Mutating a minibinder against invasion associated locus B (IalB) protein

Target, IalB: MKKLLLLALMVVLAHGECRKSENVDKMTDETIINFTCSNSSETGAIAFMADENGKPDLRPPKNTSKAAGDGYKIIVVVPSPIHIDKKVGKASSSKIKIRADKNKAYETQIALSQPTSGFLFWLTKEQVDELKTAKTVLVQYRDYLQRSVIIEIDMSGFDKFL

Starting binder, a 94-residue minibinder: SDEDIDKLPPNQKASFEYPDEVFDWFLRMFPQYAEEYKKKRKAMVDAWNEYVKYMKDNADKEGTKEYKKKKKKLQKKFERKFKANHRLVMRALR

A model of the two together, with the target as the first chain:
Amino acid sequence: MKKLLLLALMVVLAHGECRKSENVDKMTDETIINFTCSNSSETGAIAFMADENGKPDLRPPKNTSKAAGDGYKIIVVVPSPIHIDKKVGKASSSKIKIRADKNKAYETQIALSQPTSGFLFWLTKEQVDELKTAKTVLVQYRDYLQRSVIIEIDMSGFDKFL
Amino acid sequence: SDEDIDKLPPNQKASFEYPDEVFDWFLRMFPQYAEEYKKKRKAMVDAWNEYVKYMKDNADKEGTKEYKKKKKKLQKKFERKFKANHRLVMRALR
Repeated sequence: MKKLLLLALMVVLAHGECRKSENVDKMTDETIINFTCSNSSETGAIAFMADENGKPDLRPPKNTSKAAGDGYKIIVVVPSPIHIDKKVGKASSSKIKIRADKNKAYETQIALSQPTSGFLFWLTKEQVDELKTAKTVLVQYRDYLQRSVIIEIDMSGFDKFL
Repeated sequence: SDEDIDKLPPNQKASFEYPDEVFDWFLRMFPQYAEEYKKKRKAMVDAWNEYVKYMKDNADKEGTKEYKKKKKKLQKKFERKFKANHRLVMRALR
């Protein structure tokens, strides 16, 4: 009985899933809401903050382009730092590939400050709409040792937060 | 360099406005982990800077056995600190 329960618990913990979590800042009573989807190996995740309505906050950073619209601001957490192609001002630049389900993969340029365990970027509305209905998202990048890394994220259930 | 950025699609250009936003995002999302995260991130950044500085300062010794050994030691130190930071982030996301 206890061994079977522990095995079931370990299986649940090993599965990726999307979660909504809340934290209350004890000094201000502010509620901070987070949405995350991870993978079963716990090597990577996609994460978002909530907006004023308790929905995933995907608004572009201030002074952003029109193309960002009401799309999703994406944070991807990675198990090794990404390779830097070049520096542009204070930012480091690189490229990643993203694939939702079996749809066509696409490449996007990203900016970051090395070293980092993740990177922030946002996508077109069409790309974000594709992610909203995905069951699986693949993120591929080259790490700082030139190794190809693929992160598989289980997005099942994310749509319930929209 | 900057010309290349100007040619990017608008959504990709926006990423260059906030290169440090992941650090700020984590602190805002998980204030209960803020002090531990700052400590682990500092250790990771310090180990990275030591690794990069060694390679820069000793580029003329590249290929020697001594250089390869020290570079590997510094790389492994950085990876330990990176993994400690990564584990904290993944724990916070559970």

The site is mostly strands and loops. The binder's first two helices lie near target Val88, Gln109 and Trp122, its third crosses Ile75 and Leu120, and its last two meet the loops bearing Pro81, Pro115 and Tyr144. Nothing here is measured: structures and binding effects are all computational predictions. Each trial mutates the parent sequence, meaning the best design so far, and is compared with it.

Trial 1. Tried D2Y with F30H; binding holds steady, per model. In the first helix, Asp2 only grazes target Val88, while the larger Tyr2 rests against it. Loop position 30 makes no lasting contact as Phe or His. The added packing brings no clear gain, so the parent sequence stays.

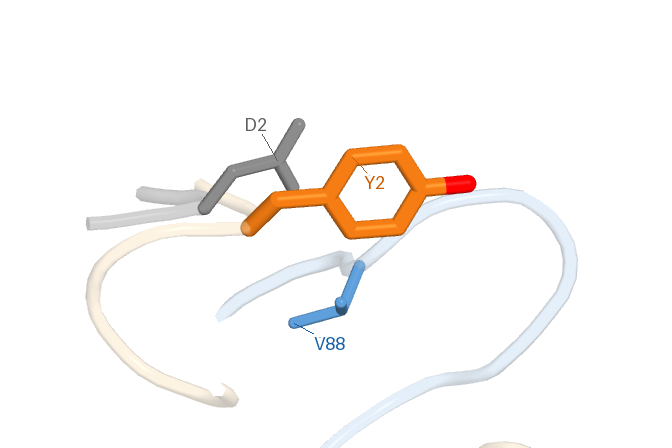
D2Y beside target Val88, with the old side chain gray, the new one orange and target residues blue. In every panel, a dashed line is a polar contact in that particular model; some don't hold up in repeat predictions, and the text doesn't count them.

Trial 2. Quick pass on W48L with E79M: seems binding-neutral in the prediction, so neither is kept. In the fourth helix, Trp48 covers target Gln114, Pro115 and Tyr144; Leu reaches only Pro115. In the fifth, Met79 gives up glutamate's hydrogen bond to target Tyr144 and salt bridge to Arg147, but packs against Pro81 and Tyr144. New nonpolar contact may offset the losses.

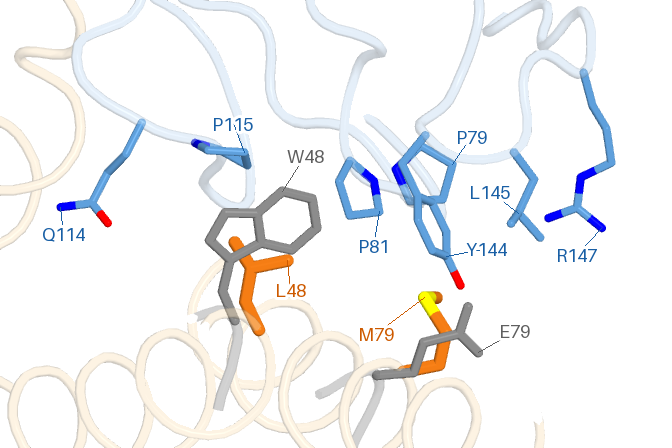
E79M and W48L near target Pro81, Gln114, Pro115, Tyr144 and Arg147.

Trial 3. The N11D plus R94K change is neutral for predicted binding and is dropped. Asn11, in the second helix, hydrogen bonds to the backbone of target Trp122; Asp loses that bond and touches target Gly69 instead. At the binder's C-terminus, Lys94 preserves the salt bridge to target Glu42 and adds a backbone hydrogen bond to Arg19, possibly compensating.

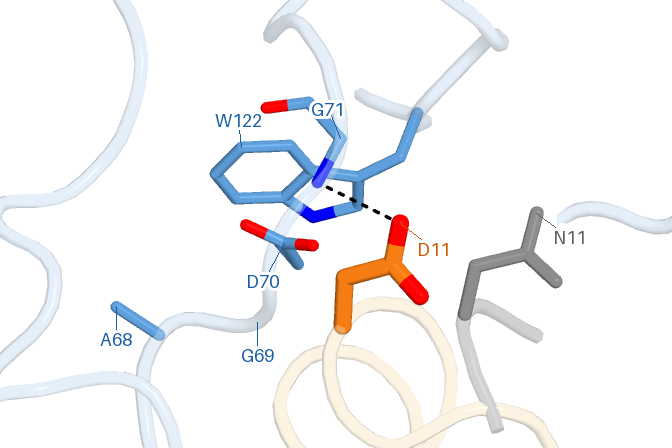
N11D, with the old binder laid onto the new pose, near target Gly69 and Trp122.

Trial 4. Introduced into this binder, Q12P with F30Y is a neutral change for modelled binding. Proline loses Gln12's packing against target Thr108 and Gln109 and its hydrogen bond to the latter's backbone. Tyr30's hydroxyl offers a partner for target Asn34, and a hydrogen bond forms. The pose also shifts, complicating interpretation. The parent sequence stands.

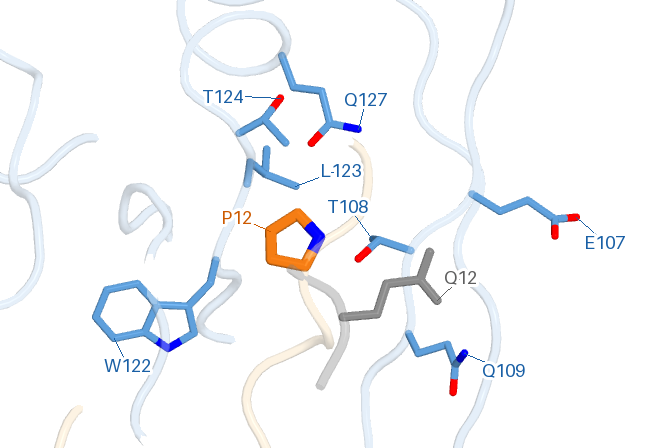
Q12P near target Thr108, Gln109, Trp122 and Leu123.

Trial 5. Tried Q12N with Y18F; binding is unchanged, per model, and neither carries forward. The shorter Asn12 only brushes target Thr108 and Gln109. Loop residue 18 loses its packing against target Pro61 and just skims Thr64. The contacts don't explain why these losses cost nothing apparent.

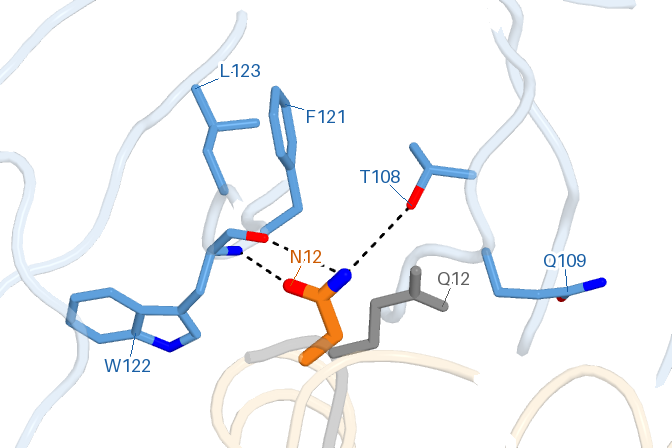
Q12N, with the old binder laid onto the new pose, near target Thr108, Gln109 and Trp122.

Trial 6. Quick pass on L8V with F78I: seems binding-neutral as computed, leaving the parent sequence in place. Val8, in a loop, loosens leucine's contact with target Gln109. In the fifth helix, Ile78 keeps target Pro81 and Tyr144 but loses Pro115. Binder Phe82 picks up that proline, so neighbors may cover for the missing ring.

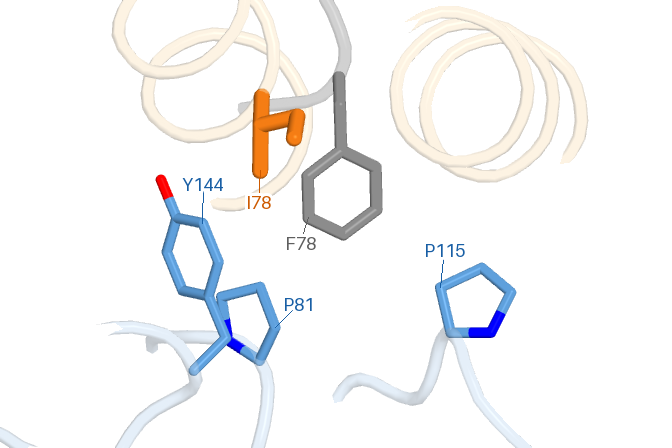
F78I against target Pro81, Pro115 and Tyr144.

Trial 7. The F16Y plus P31A change is neutral for predicted binding and is not kept. In the second helix, Phe16 packs against target Val88, Ser93, Ile110 and Ala111. Tyrosine retains Ser93 and Ala111 and hydrogen bonds to Gln109, perhaps an even trade of packing for polar contact. Position 31, starting the fourth helix, goes from no stable contact to grazing target Asp25.

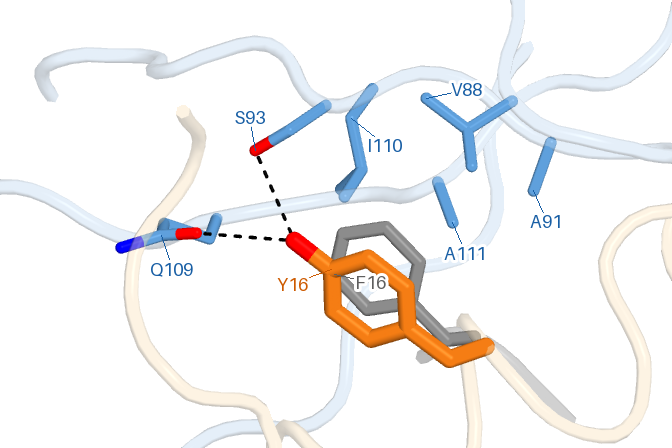
F16Y among target Val88, Ser93, Gln109, Ile110 and Ala111.

Trial 8. Introduced together, A14Y and L93T are a neutral change for modelled binding, so the parent sequence stays. Tyr14 extends alanine's contact with target Trp122 to Ala67 and Ala68, while Thr93 touches target Thr36 as leucine does. Binder residues 4, 5 and 8 lose their contacts, which may cancel the gain.

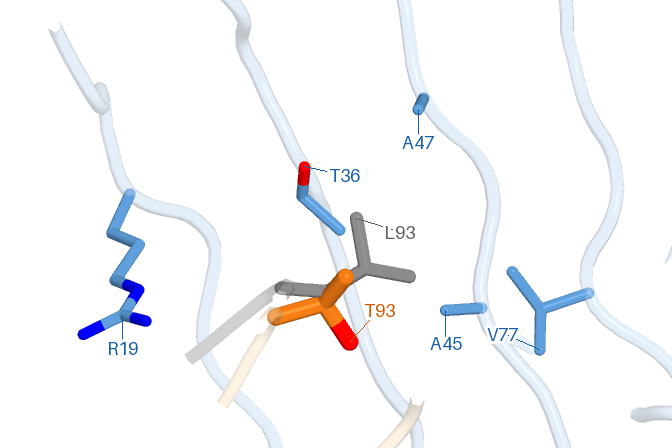
L93T near target Thr36, Ala45 and Val77.

Trial 9. Tried D4E with P19H; binding to the target rises, per model. The longer Glu4 keeps the first helix's salt bridge to target Lys86. Loop residue 19 moves from target Ala91 and Leu112 to Ala111, while binder Trp25 gains target Val77 and binder Phe30 gains target Ser21. Removing proline's backbone constraint may let the next helix settle, though neither mutation is isolated. Both enter the parent sequence.

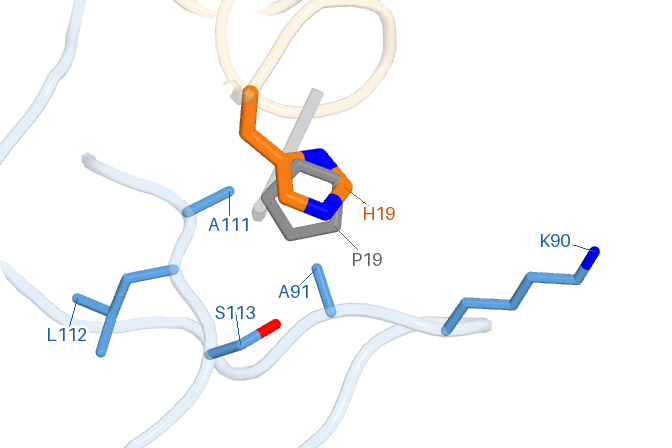
P19H near target Ala91, Ala111 and Leu112.

Trial 10. Quick pass on F78R with A92S: seems binding-neutral in the model, and both are dropped. Arg78 keeps target Tyr144 but loses Pro81 and Pro115; binder Trp48 gains Pro81, again suggesting cover from a neighbor. Nearer that helix's end, Ser92 loses alanine's faint contact with target Arg19.

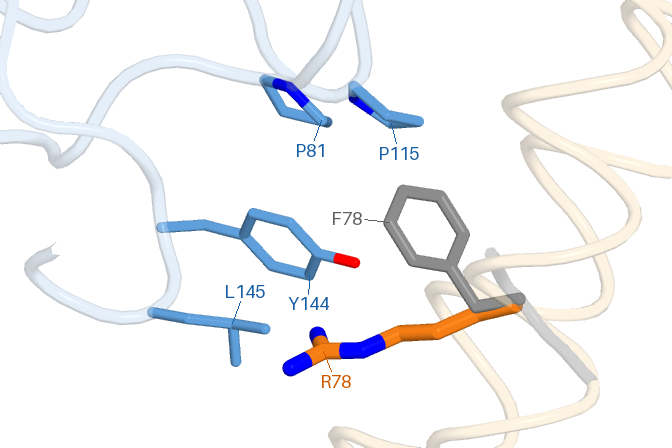
F78R beside target Pro81, Pro115 and Tyr144.

Trial 11. The Q12E plus R28K change helps predicted binding, and both join the parent sequence. Glu12 still packs against target Thr108 and Gln109, but hydrogen bonds to Thr108 instead of the Gln109 backbone. A carboxylate is a good acceptor for a threonine hydroxyl, which may contribute. In the third helix, Lys28 keeps arginine's contacts with target Asn23 and Ile32 but loses the salt bridge to Glu30. The credit belongs to the pair.

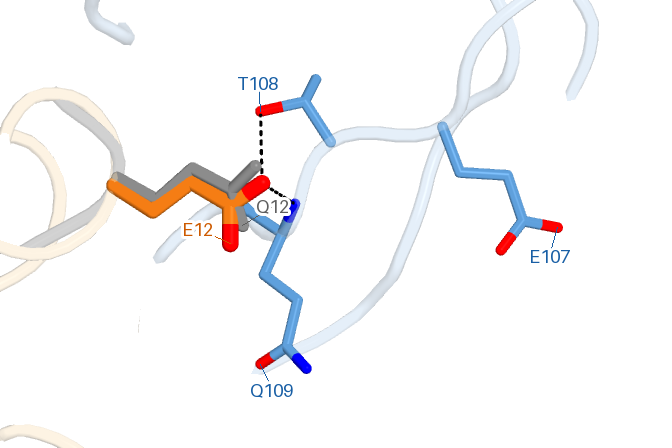
Q12E beside target Glu107, Thr108 and Gln109.

Trial 12. Introduced into this binder, F16Y with M29R is a setback for predicted binding and is discarded. Tyr16 adds hydrogen bonds to target Ser93 and Gln109. In the third helix, Arg29 loses methionine's packing against target Ser21 and Glu22 and reaches Asn34 and Met49. Binder Glu12 also loses its bond to target Thr108. Since F16Y is tolerated in trial 7, a charge beside nonpolar Ile32 and Met49 of the target is a plausible culprit, though the parent sequence differs too.

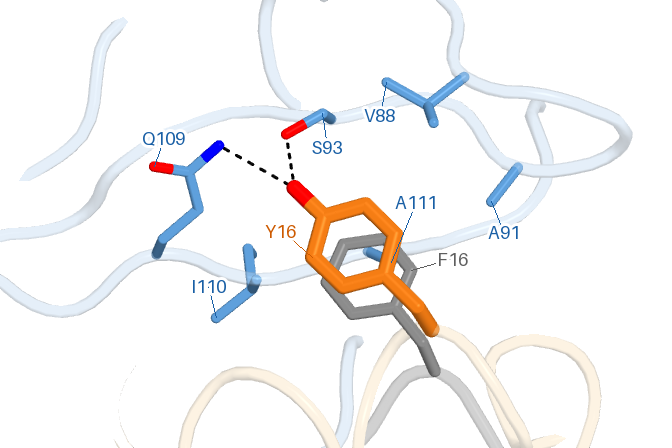
F16Y among target Val88, Ala91, Ser93, Gln109 and Ala111.

Trial 13. Tried K7N with V22M; binding drops, per model, so neither stays. Position 7 has no stable target contact either way. Met22, starting the third helix, touches target Gly118 and Leu120 just as valine does. However, binder Asp20 loses its salt bridge to target Lys73, and binder Glu21 its hydrogen bond to target Ser113. The longer side chain may disturb that loop.

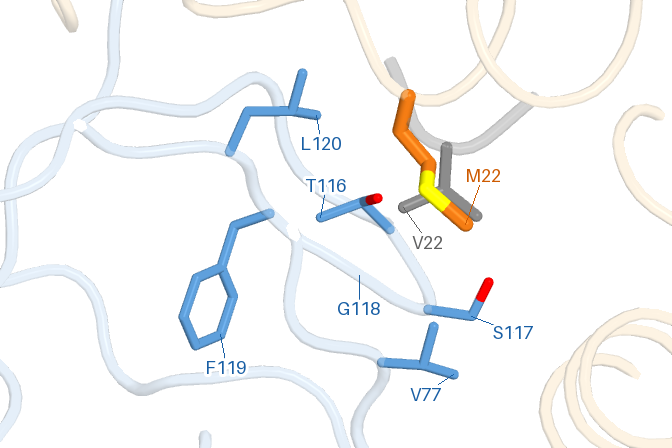
V22M near target Gly118, Phe119 and Leu120.

Trial 14. Quick pass on E12Q with E21D: seems to hurt predicted binding, and the parent sequence stands. Gln12 returns to the target Gln109 backbone, giving up the Thr108 bond. Asp21, shorter than glutamate, loses the hydrogen bond to target Ser113. Either loss could matter; the result fits a preference for Glu12 without proving it.

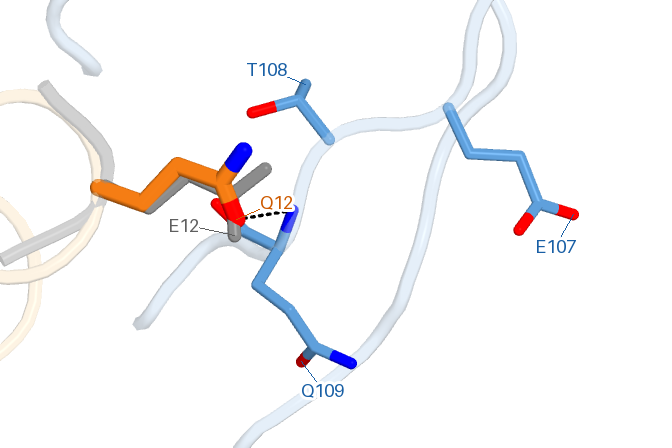
E12Q beside target Glu107, Thr108 and Gln109.

Trial 15. The N11D plus R94M change hurts predicted binding badly and is rejected. Asp11 loses asparagine's hold on target Trp122, Leu123 and Thr124. Uncharged Met94 keeps the backbone bond to target Arg19 and touches Ser38, but cannot salt bridge to Glu42. The pose shifts. N11D is tolerated alongside Lys94 in trial 3, so losing the positive charge, or both anchors together, may be responsible, although the parent sequence has also changed.

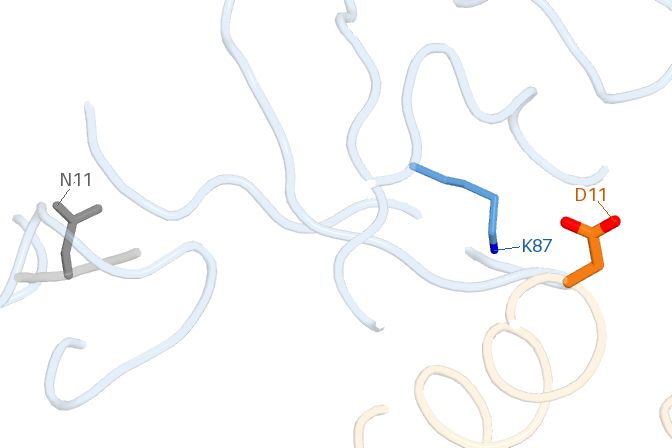
N11D, with the old binder laid onto the new pose, and target Lys87.

Trial 16. Introduced together, I5T and F30R are a setback for modelled binding and are not kept. Smaller, polar Thr5 loses most of isoleucine's contact with target Val88. Arg30 replaces packing against target Ser21 with hydrogen bonds to Ser21 and Asn34, plus contact with Met10. Binder Glu12 and Ser15 lose contacts too, and the new bonds apparently fail to compensate.

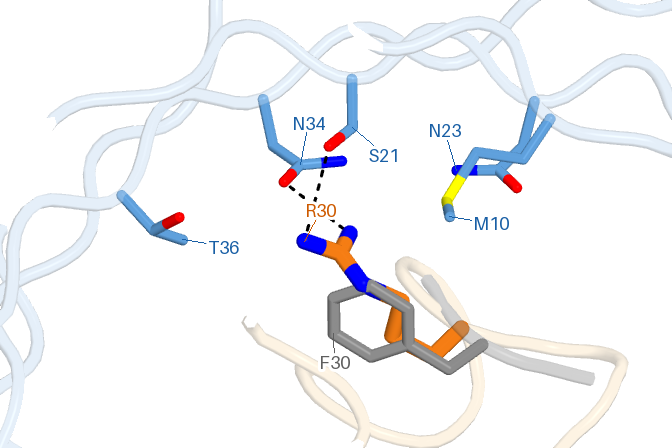
F30R near target Met10, Ser21 and Asn34.

Trial 17. Tried S15Q with V22N; binding falls, per model, so both are dropped. In the second helix, Gln15 swaps serine's hydrogen bond to the target Trp122 backbone for bonds to the Gln109 and Ala111 backbones. Asn22 replaces packing against target Gly118 and Leu120 with bonds to the Ala111 and Leu120 backbones and contact with Leu112 and Phe119. As with Met22, binder Asp20 and Glu21 lose their original partners, suggesting that compact valine suits this spot.

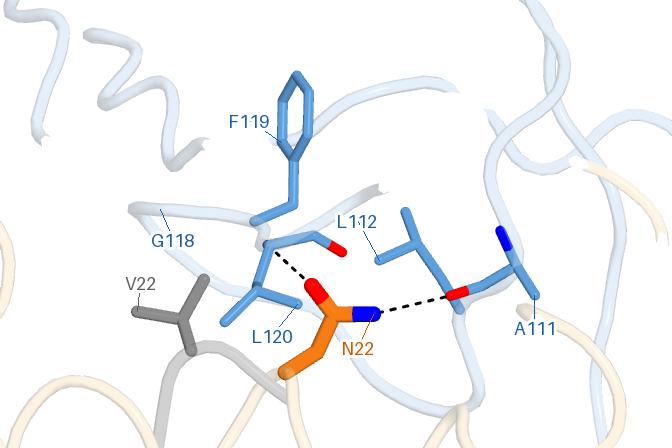
V22N, with the old binder laid onto the new pose, near target Ala111, Gly118 and Leu120.

The best design comes from trial 11 and carries D4E, Q12E, P19H and R28K. Its predicted binding is far better than the starting binder's, with a confidently modelled interface.

Final binder: SDEEIDKLPPNEKASFEYHDEVFDWFLKMFPQYAEEYKKKRKAMVDAWNEYVKYMKDNADKEGTKEYKKKKKKLQKKFERKFKANHRLVMRALR

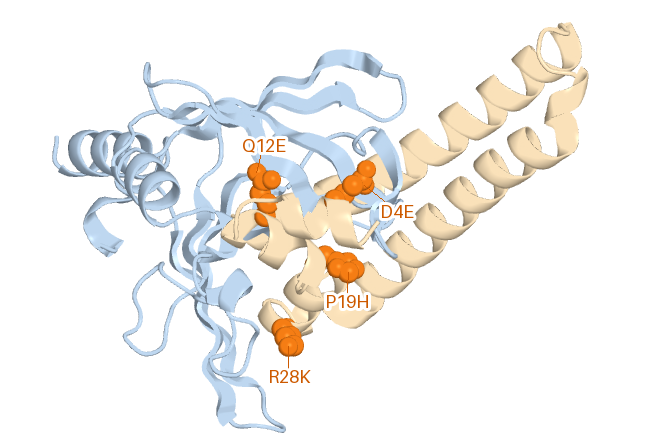
The whole final complex, with the target pale blue, the binder pale orange and side chains that differ from the start as orange spheres.

So what does IalB want? The predictions favor a broad nonpolar contact with well-placed polar partners. Binder Ile5 and Phe16 cover target Val88, small Val22 sits against Gly118 and Leu120, and Trp25 and Met29 cover the strands bearing Ile32, Met49 and Ile75. Binder Trp48, Phe78 and Phe82 meet the target's proline-rich loops and Tyr144, though 48 and 78 tolerate substitution. Binder Phe82, His86, Val89 and Met90 make contacts throughout that stretch of the last helix but are untested.

For polar contacts, the predictions favor acids at binder positions 4 and 20 facing target Lys86 and Lys73, glutamate at 12 and 21 reaching Thr108 and Ser113, Asn11 and Ser15 on the Trp122 backbone, and a positive residue at 94 facing Glu42. His19 and Lys28 belong to the favored pairs. The patterns to avoid, all inferred from paired mutations, are longer or polar residues at 22, arginine at 29 or 30, trimming Ile5 or Glu21, and above all losing the Asn11 and Arg94 anchors together. Extra hydrogen bonds alone do not reliably improve predicted binding.